# Design review: a minibinder against a CopG family regulator

The target is a CopG family transcriptional regulator from Cytophagales.

Target sequence: MTRTEFINTFNSFPARDRLLIAKQIQTEMADQLFEELDSELPDETISMADIMKEVKAYRNARKKKD

Starting binder sequence: NKVQLSSKELFDYVLADNESKVDAVQELIDVAEILKNNPKSGKAIEIAKKLIPMIERIIIVLLKYSDDEEEKKELEALAAKLKKLRAQ

Structure prediction before any mutation:
Amino acid sequence: MTRTEFINTFNSFPARDRLLIAKQIQTEMADQLFEELDSELPDETISMADIMKEVKAYRNARKKKD
Amino acid sequence: NKVQLSSKELFDYVLADNESKVDAVQELIDVAEILKNNPKSGKAIEIAKKLIPMIERIIIVLLKYSDDEEEKKELEALAAKLKKLRAQ
């Protein structure tokens, strides 16, 4: 399939479908960039659970002030 | 066998409870600032050292795919704040 054939087919969809397809493609591109950037993070003694625990503690501290 | 750090997973987790991407990034920067400026243990500083690069990566991705000029300005301001936090 050529680029022109793809664009013509894409433009034949209803506007809602075109929007949903574009959002999905954008999400996949963003996810790929995250993976490229994160591939440079070394293994460490700090886990995702450790980080998320600190986010939760921050949220609980804010809740008490509210 | 170690859990890899994922900037996307962290951002998705924080975004779920925030009204905007800018607010989610701000929350992460606030967490990193607290850990670095008021460490309760040596582990807090180590967590901040990992968190700051993850926030930087989130901002890079958000800036690349944003089509909102006001959002870009706010994200750039947060990036500058984060750069200062890293340097101190």

All structures and outcomes here are computed predictions rather than measurements, and real binding may differ.

## Helix 1 and the N-terminal loop

Ser7Arg, in the binder's first helix, has an unfavorable effect on predicted binding. The serine rests against target Phe34 and hydrogen-bonds to target Asp38 through both backbone and side chain. With arginine, the binder cannot be placed reliably. A nearby acid might seem to invite a positive charge, but the site probably suits a short hydrogen-bonding group. The starting design remains the incumbent, the best so far.

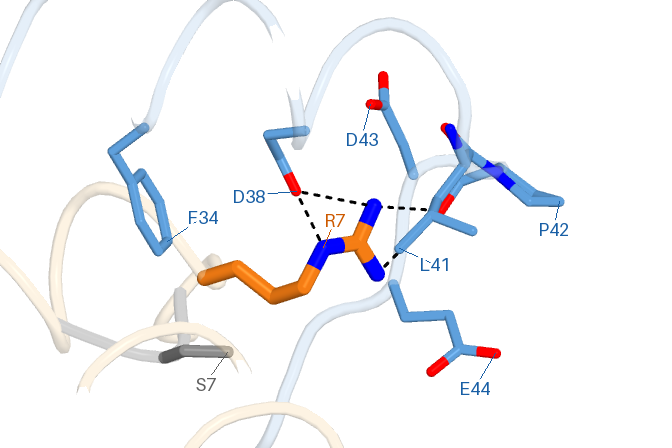
Ser7Arg near target Phe34, Asp38 and Leu41, with the old side chain in gray, the new one in orange and target residues in blue. Only one of the repeated predictions is pictured each time, with dashes for its possible hydrogen bonds; a bond that most other predictions lack is treated as absent in the text.

Against the incumbent, Ser6Val in the adjoining loop likely ties on predicted binding. Serine only grazes target Asp38 and Met48, whereas valine makes a backbone hydrogen bond to the first and packs against the second. Losses elsewhere, including binder Leu5's contact with the same methionine, may cancel the gain. Ser6 stays.

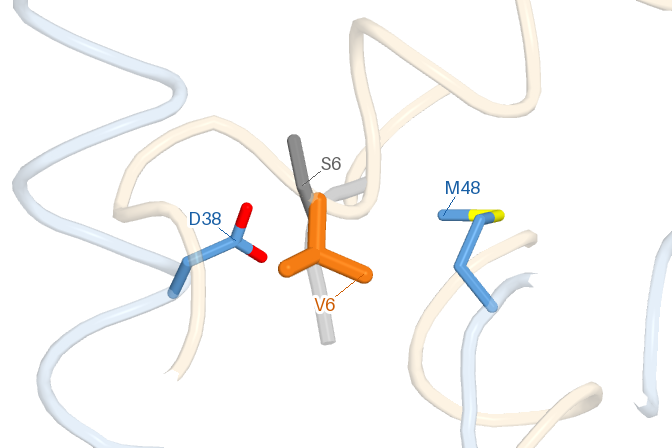
Ser6Val beside target Asp38 and Met48.

The Gln4Lys variant, in the same loop, is expected to bind more avidly than the incumbent. The contacts do not explain why: glutamine brushes target Met48, and lysine only skims target Ser39 and Met48. A positive charge may suit this acidic stretch of the target. Lys4 is carried forward.

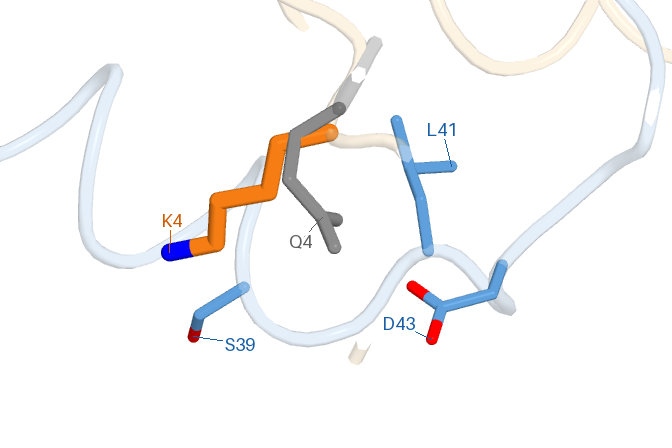
Gln4Lys with target Ser39, Leu41 and Asp43.

## Around target Ile51 and Glu54

Set against the incumbent, Ala44Gln in binder helix 3 is modelled to bind tighter. Alanine has no consistent contact with the target, while glutamine reaches target Glu54, lies against it and forms a hydrogen bond. The longer side chain and its amide donor plausibly account for the gain. Gln44 joins Lys4 in the incumbent.

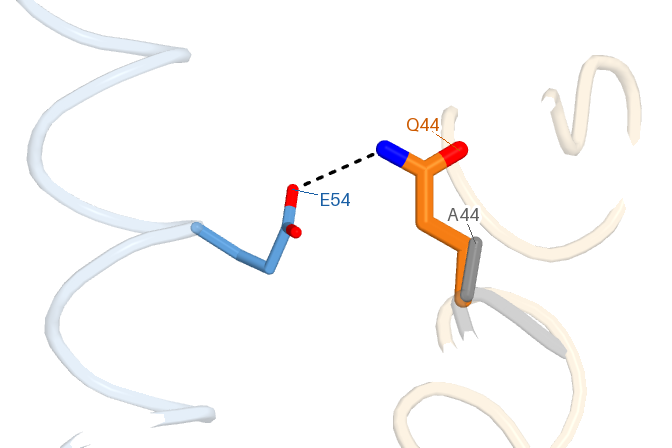
Ala44Gln beside target Glu54.

For Leu10Phe in helix 1, the computed effect on binding is strongly unfavorable. Leucine sits against target Ile51, and phenylalanine extends the contact to target Met52 and Val55. However, the binder's N-terminal loop loses several attachments, including the backbone hydrogen bond between its Val3 and target Glu44. The ring may be too bulky to fit without shifting the partners, so Leu10 is kept.

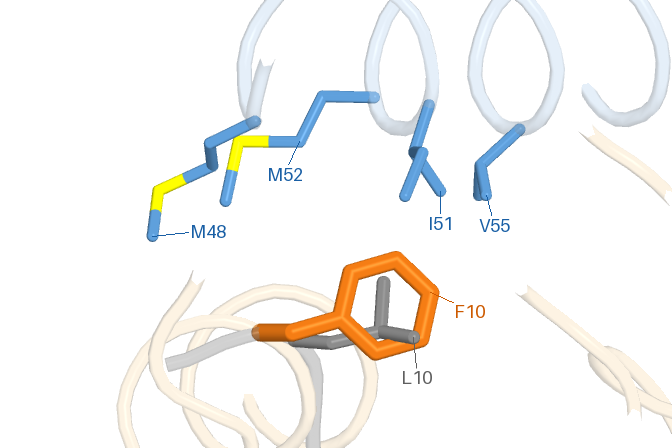
Leu10Phe among target Met48, Ile51, Met52 and Val55.

## Along the target helix from Met29 to Asp38

Tyr65His, in helix 3, is predicted to lose heavily to the incumbent. Tyrosine covers target Met29 and Ala30, which histidine scarcely reaches, and some N-terminal loop contacts also disappear. This nonpolar patch seems to need the broad aromatic face of tyrosine, which stays.

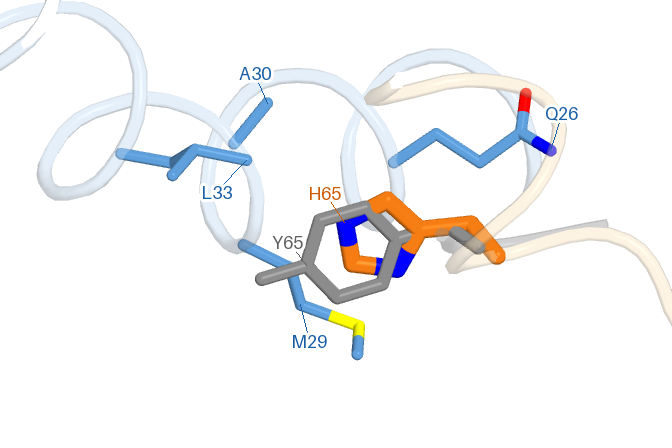
Tyr65His with target Gln26, Met29, Ala30 and Leu33.

The Val61Phe variant, a turn earlier in that helix, is expected to bind far less avidly than the incumbent. Valine nestles among target Ala30, Leu33 and Phe34, while phenylalanine yields no dependable model of the complex. A space that fits a small branched side chain probably cannot take a ring. Val61 is retained.

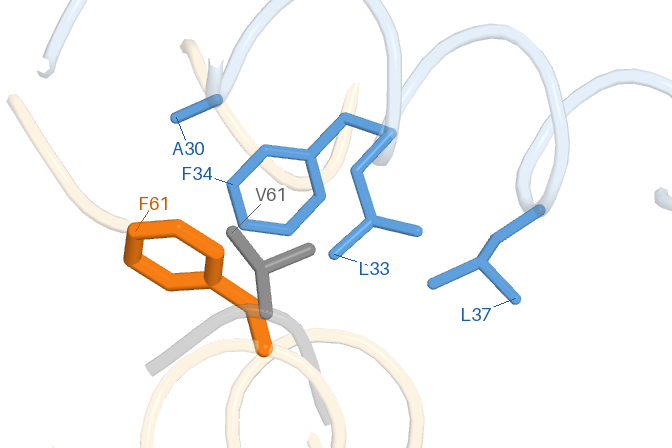
Val61Phe among target Ala30, Leu33, Phe34 and Leu37.

Compared with the incumbent, Ser7Phe in helix 1 gives weaker predicted binding. Phenylalanine keeps the contact with target Phe34 and the backbone hydrogen bond to target Asp38, and adds packing against target Leu37, Asp38 and Leu41. But the serine's side-chain hydrogen bond is gone, and binder Lys8 stops packing against target Asp31 and Phe34. Together with the arginine result, this suggests that a small polar residue is worth more here than extra surface. Ser7 stays.

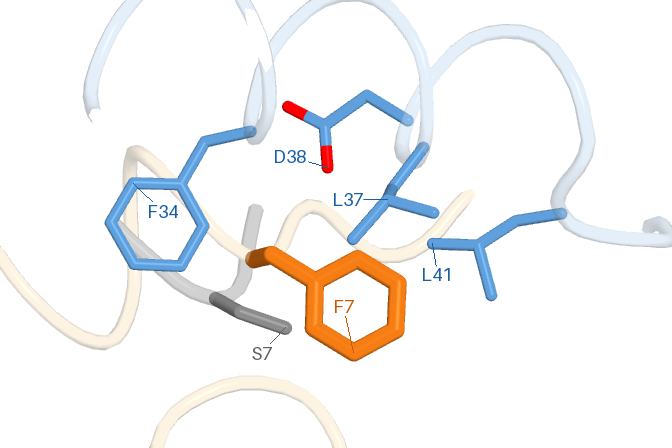
Ser7Phe with target Phe34, Leu37, Asp38 and Leu41.

Ile58Leu in helix 3 is strongly unfavorable for modelled binding. Both isomers touch target Phe34, so the local contacts do not explain the drop. Farther away, binder Val3 and Lys4 lose their hydrogen bonds to the target backbone. Moving the side chain's branch point may alter how the target seats, and Ile58 is kept.

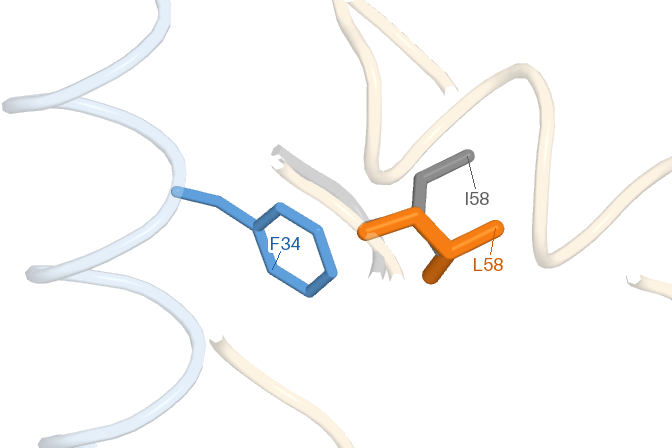
Ile58Leu beside target Phe34.

## Helix 1 against target Met48 to Arg59

Val14Leu in helix 1 likely draws level with the incumbent on predicted binding. The valine's backbone hydrogen bond to target Arg59 gives way to leucine packing against target Val55, while binder Glu9 and Leu10 lose contact with target Met52 and Ile51, respectively. This looks like an even trade, and Val14 remains.

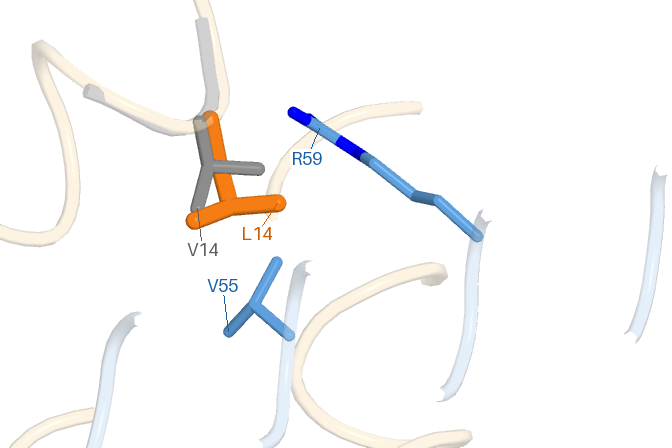
Val14Leu with target Val55 and Arg59.

The Glu9Tyr variant, also in helix 1, is expected to bind less avidly than the incumbent. Either side chain lies against target Met48 and Met52, so the ring finds no new partner, and binder Val3 and Lys4 again lose their hydrogen bonds. Aromatic rings often pair well with methionine, but the slimmer, flexible glutamate may fit this spot better. Glu9 stays.

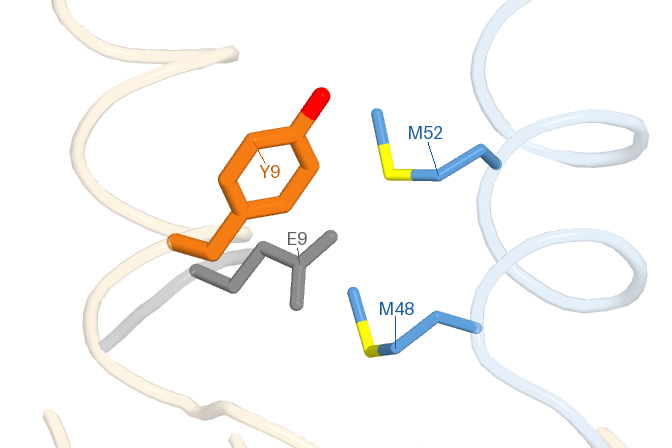
Glu9Tyr beside target Met48 and Met52.

## The binding face of helix 3

Relative to the incumbent, Tyr65Arg is predicted to bind far more weakly. Where tyrosine lay over target Met29 and Ala30, arginine leaves the arrangement of the complex uncertain. As with histidine, a more polar side chain appears to be a poor substitute on this patch, even when it has ample length. Tyr65 is retained.

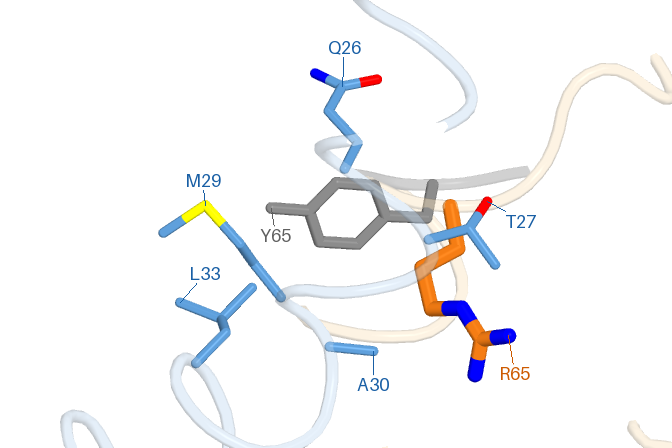
Tyr65Arg with target Gln26, Thr27, Met29, Ala30 and Leu33.

The effect of Gln44Arg on computed binding is unfavorable. Arginine forms a salt bridge with target Glu54 in place of glutamine's hydrogen bond and packing. The results for alanine, glutamine and arginine suggest that a close fit against this glutamate matters more than an opposite charge. Gln44 stays.

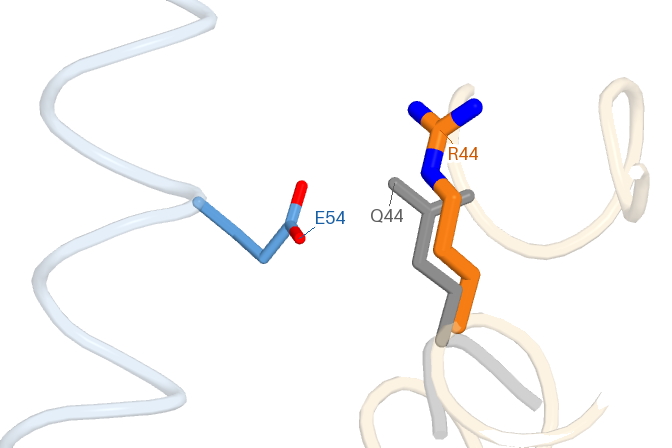
Gln44Arg beside target Glu54.

Against the incumbent, the neighboring substitution Lys43Arg is a likely tie in predicted binding. Both residues form a salt bridge with target Asp50, although only lysine also packs against it. The charge pairing seems to be the useful part, and Lys43 is left in place.

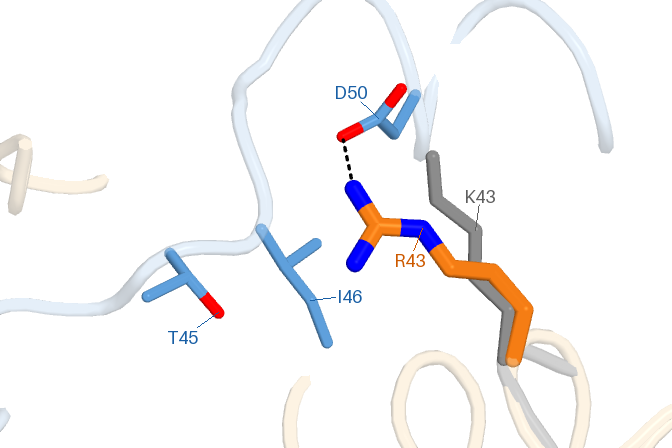
Lys43Arg with target Thr45, Ile46 and Asp50.

## Acidic positions on helices 1 and 2

The Glu9Asp variant in helix 1 is expected to hold the target less tightly than the incumbent does. Aspartate keeps the charge but is one methylene shorter, and it hardly reaches target Met48 and Met52, where glutamate packs. Since tyrosine also does worse, the position appears to need reach without bulk. Glu9 is kept.

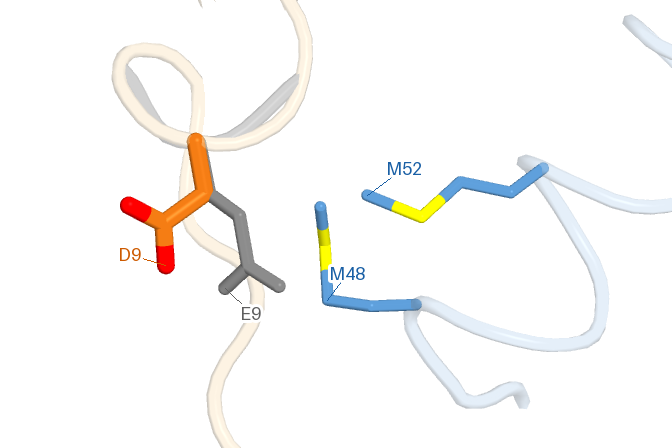
Glu9Asp beside target Met48 and Met52.

Asp30Val in helix 2 is modelled to bind about the same as the incumbent. Valine keeps the packing against target Tyr58 but gives up aspartate's hydrogen bond to it, while binder Glu27 gains a salt bridge with target Arg62. The hydrogen bond may be dispensable, or its loss may be offset. Asp30 remains.

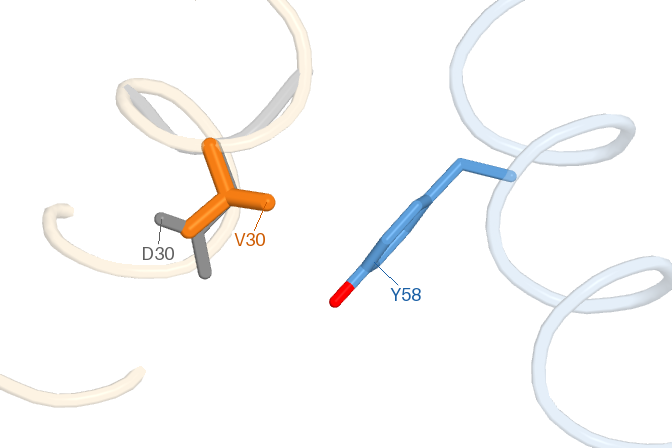
Asp30Val beside target Tyr58.

## Around the target's connecting loop

Asn1Ser, at the tip of the binder's N-terminal loop, is neutral for predicted binding. Neither residue does more than graze target Glu44 and Thr45, so there is probably little to gain or lose by exchanging small polar groups. Asn1 stays.

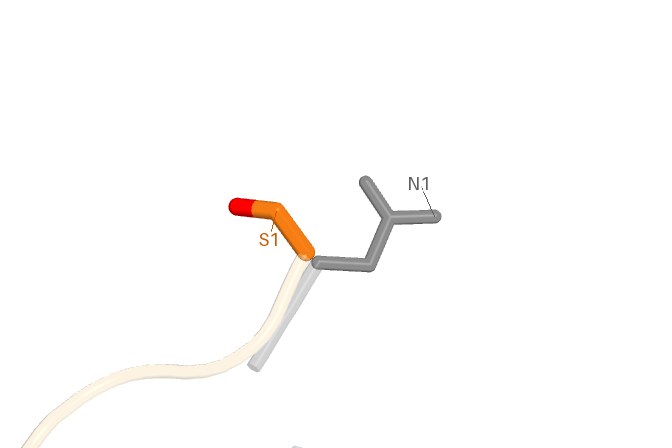
Asn1Ser, with no target residue close enough to be drawn.

Lys50Ala in helix 3 is predicted to beat the incumbent by a wide margin. Lysine lies against target Glu44 and forms a salt bridge with it, whereas alanine makes only glancing contact with target Glu44 and Ile46. New packing appears elsewhere: binder Leu51 meets target Ile51, binder Pro53 meets target Leu41, and binder Lys2 meets target Thr45. Removing the long side chain may let the target loop settle closer, more than repaying the lost salt bridge. Ala50 is carried forward.

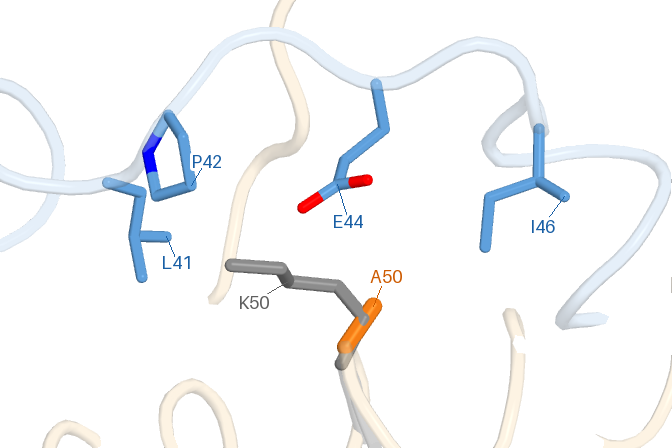
Lys50Ala with target Leu41, Pro42, Glu44 and Ile46.

## Helix 3 at target Leu33

The Lys64Thr variant is expected to bind much as the incumbent does. Both side chains rest against target Leu33, which suggests that this contact needs neither the length nor the charge of lysine. Lys64 is retained.

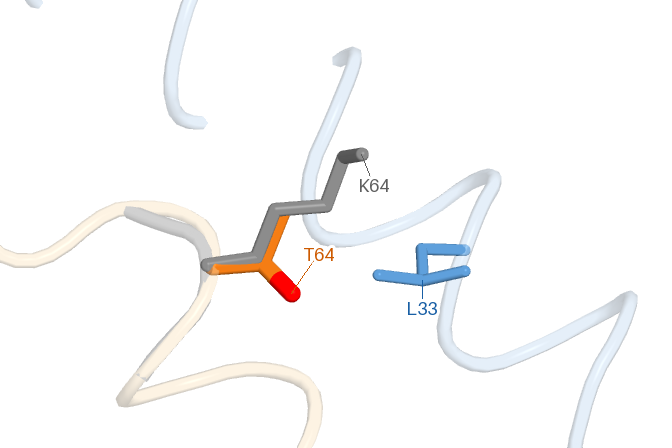
Lys64Thr beside target Leu33.

## The interface as a whole

The best design carries Gln4Lys, Ala44Gln and Lys50Ala. Its predicted binding is far better than that of the start, and its interface is modelled with confidence.

Final binder sequence: NKVKLSSKELFDYVLADNESKVDAVQELIDVAEILKNNPKSGKQIEIAKALIPMIERIIIVLLKYSDDEEEKKELEALAAKLKKLRAQ

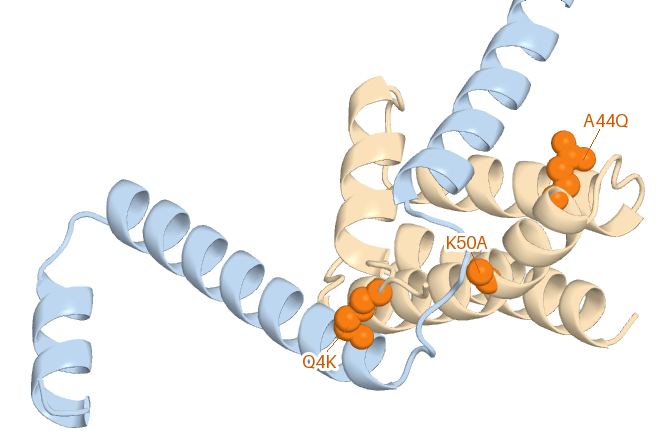
The final complex, with the target in pale blue, the binder in pale orange and the side chains that differ from the start as orange spheres.

The predictions favor closely fitted nonpolar packing against both target helices. On one side, binder Ile58 and Val61 supply compact β-branched side chains around target Phe34, and binder Tyr65 lays an aromatic ring over target Met29 and Ala30. On the other, binder Leu10 meets target Ile51 with a medium-sized aliphatic group. Every substitution tried at these positions carries a large predicted cost.

Among the binder's polar positions, the predictions favor a small hydrogen-bonding Ser7 at target Asp38, a neutral Gln44 amide at target Glu54, and a slender Glu9 long enough to reach target Met48 and Met52. Near the target's acidic loop, they prefer lysine at binder position 4 and a small alanine at 50. Binder positions 1, 6, 14, 30, 43 and 64 each tolerate the one substitution tried, while the salt bridges from binder Asp17 and Glu27 to target Arg59 remain untested.

The binder changes to avoid, on these predictions, are added bulk at 7, 10 or 61, altered branching at 58, a shorter or aromatic residue at 9, arginine at 44, and histidine or arginine at 65. Against this target, an extra contact or salt bridge seems to help only when the surrounding fit is preserved.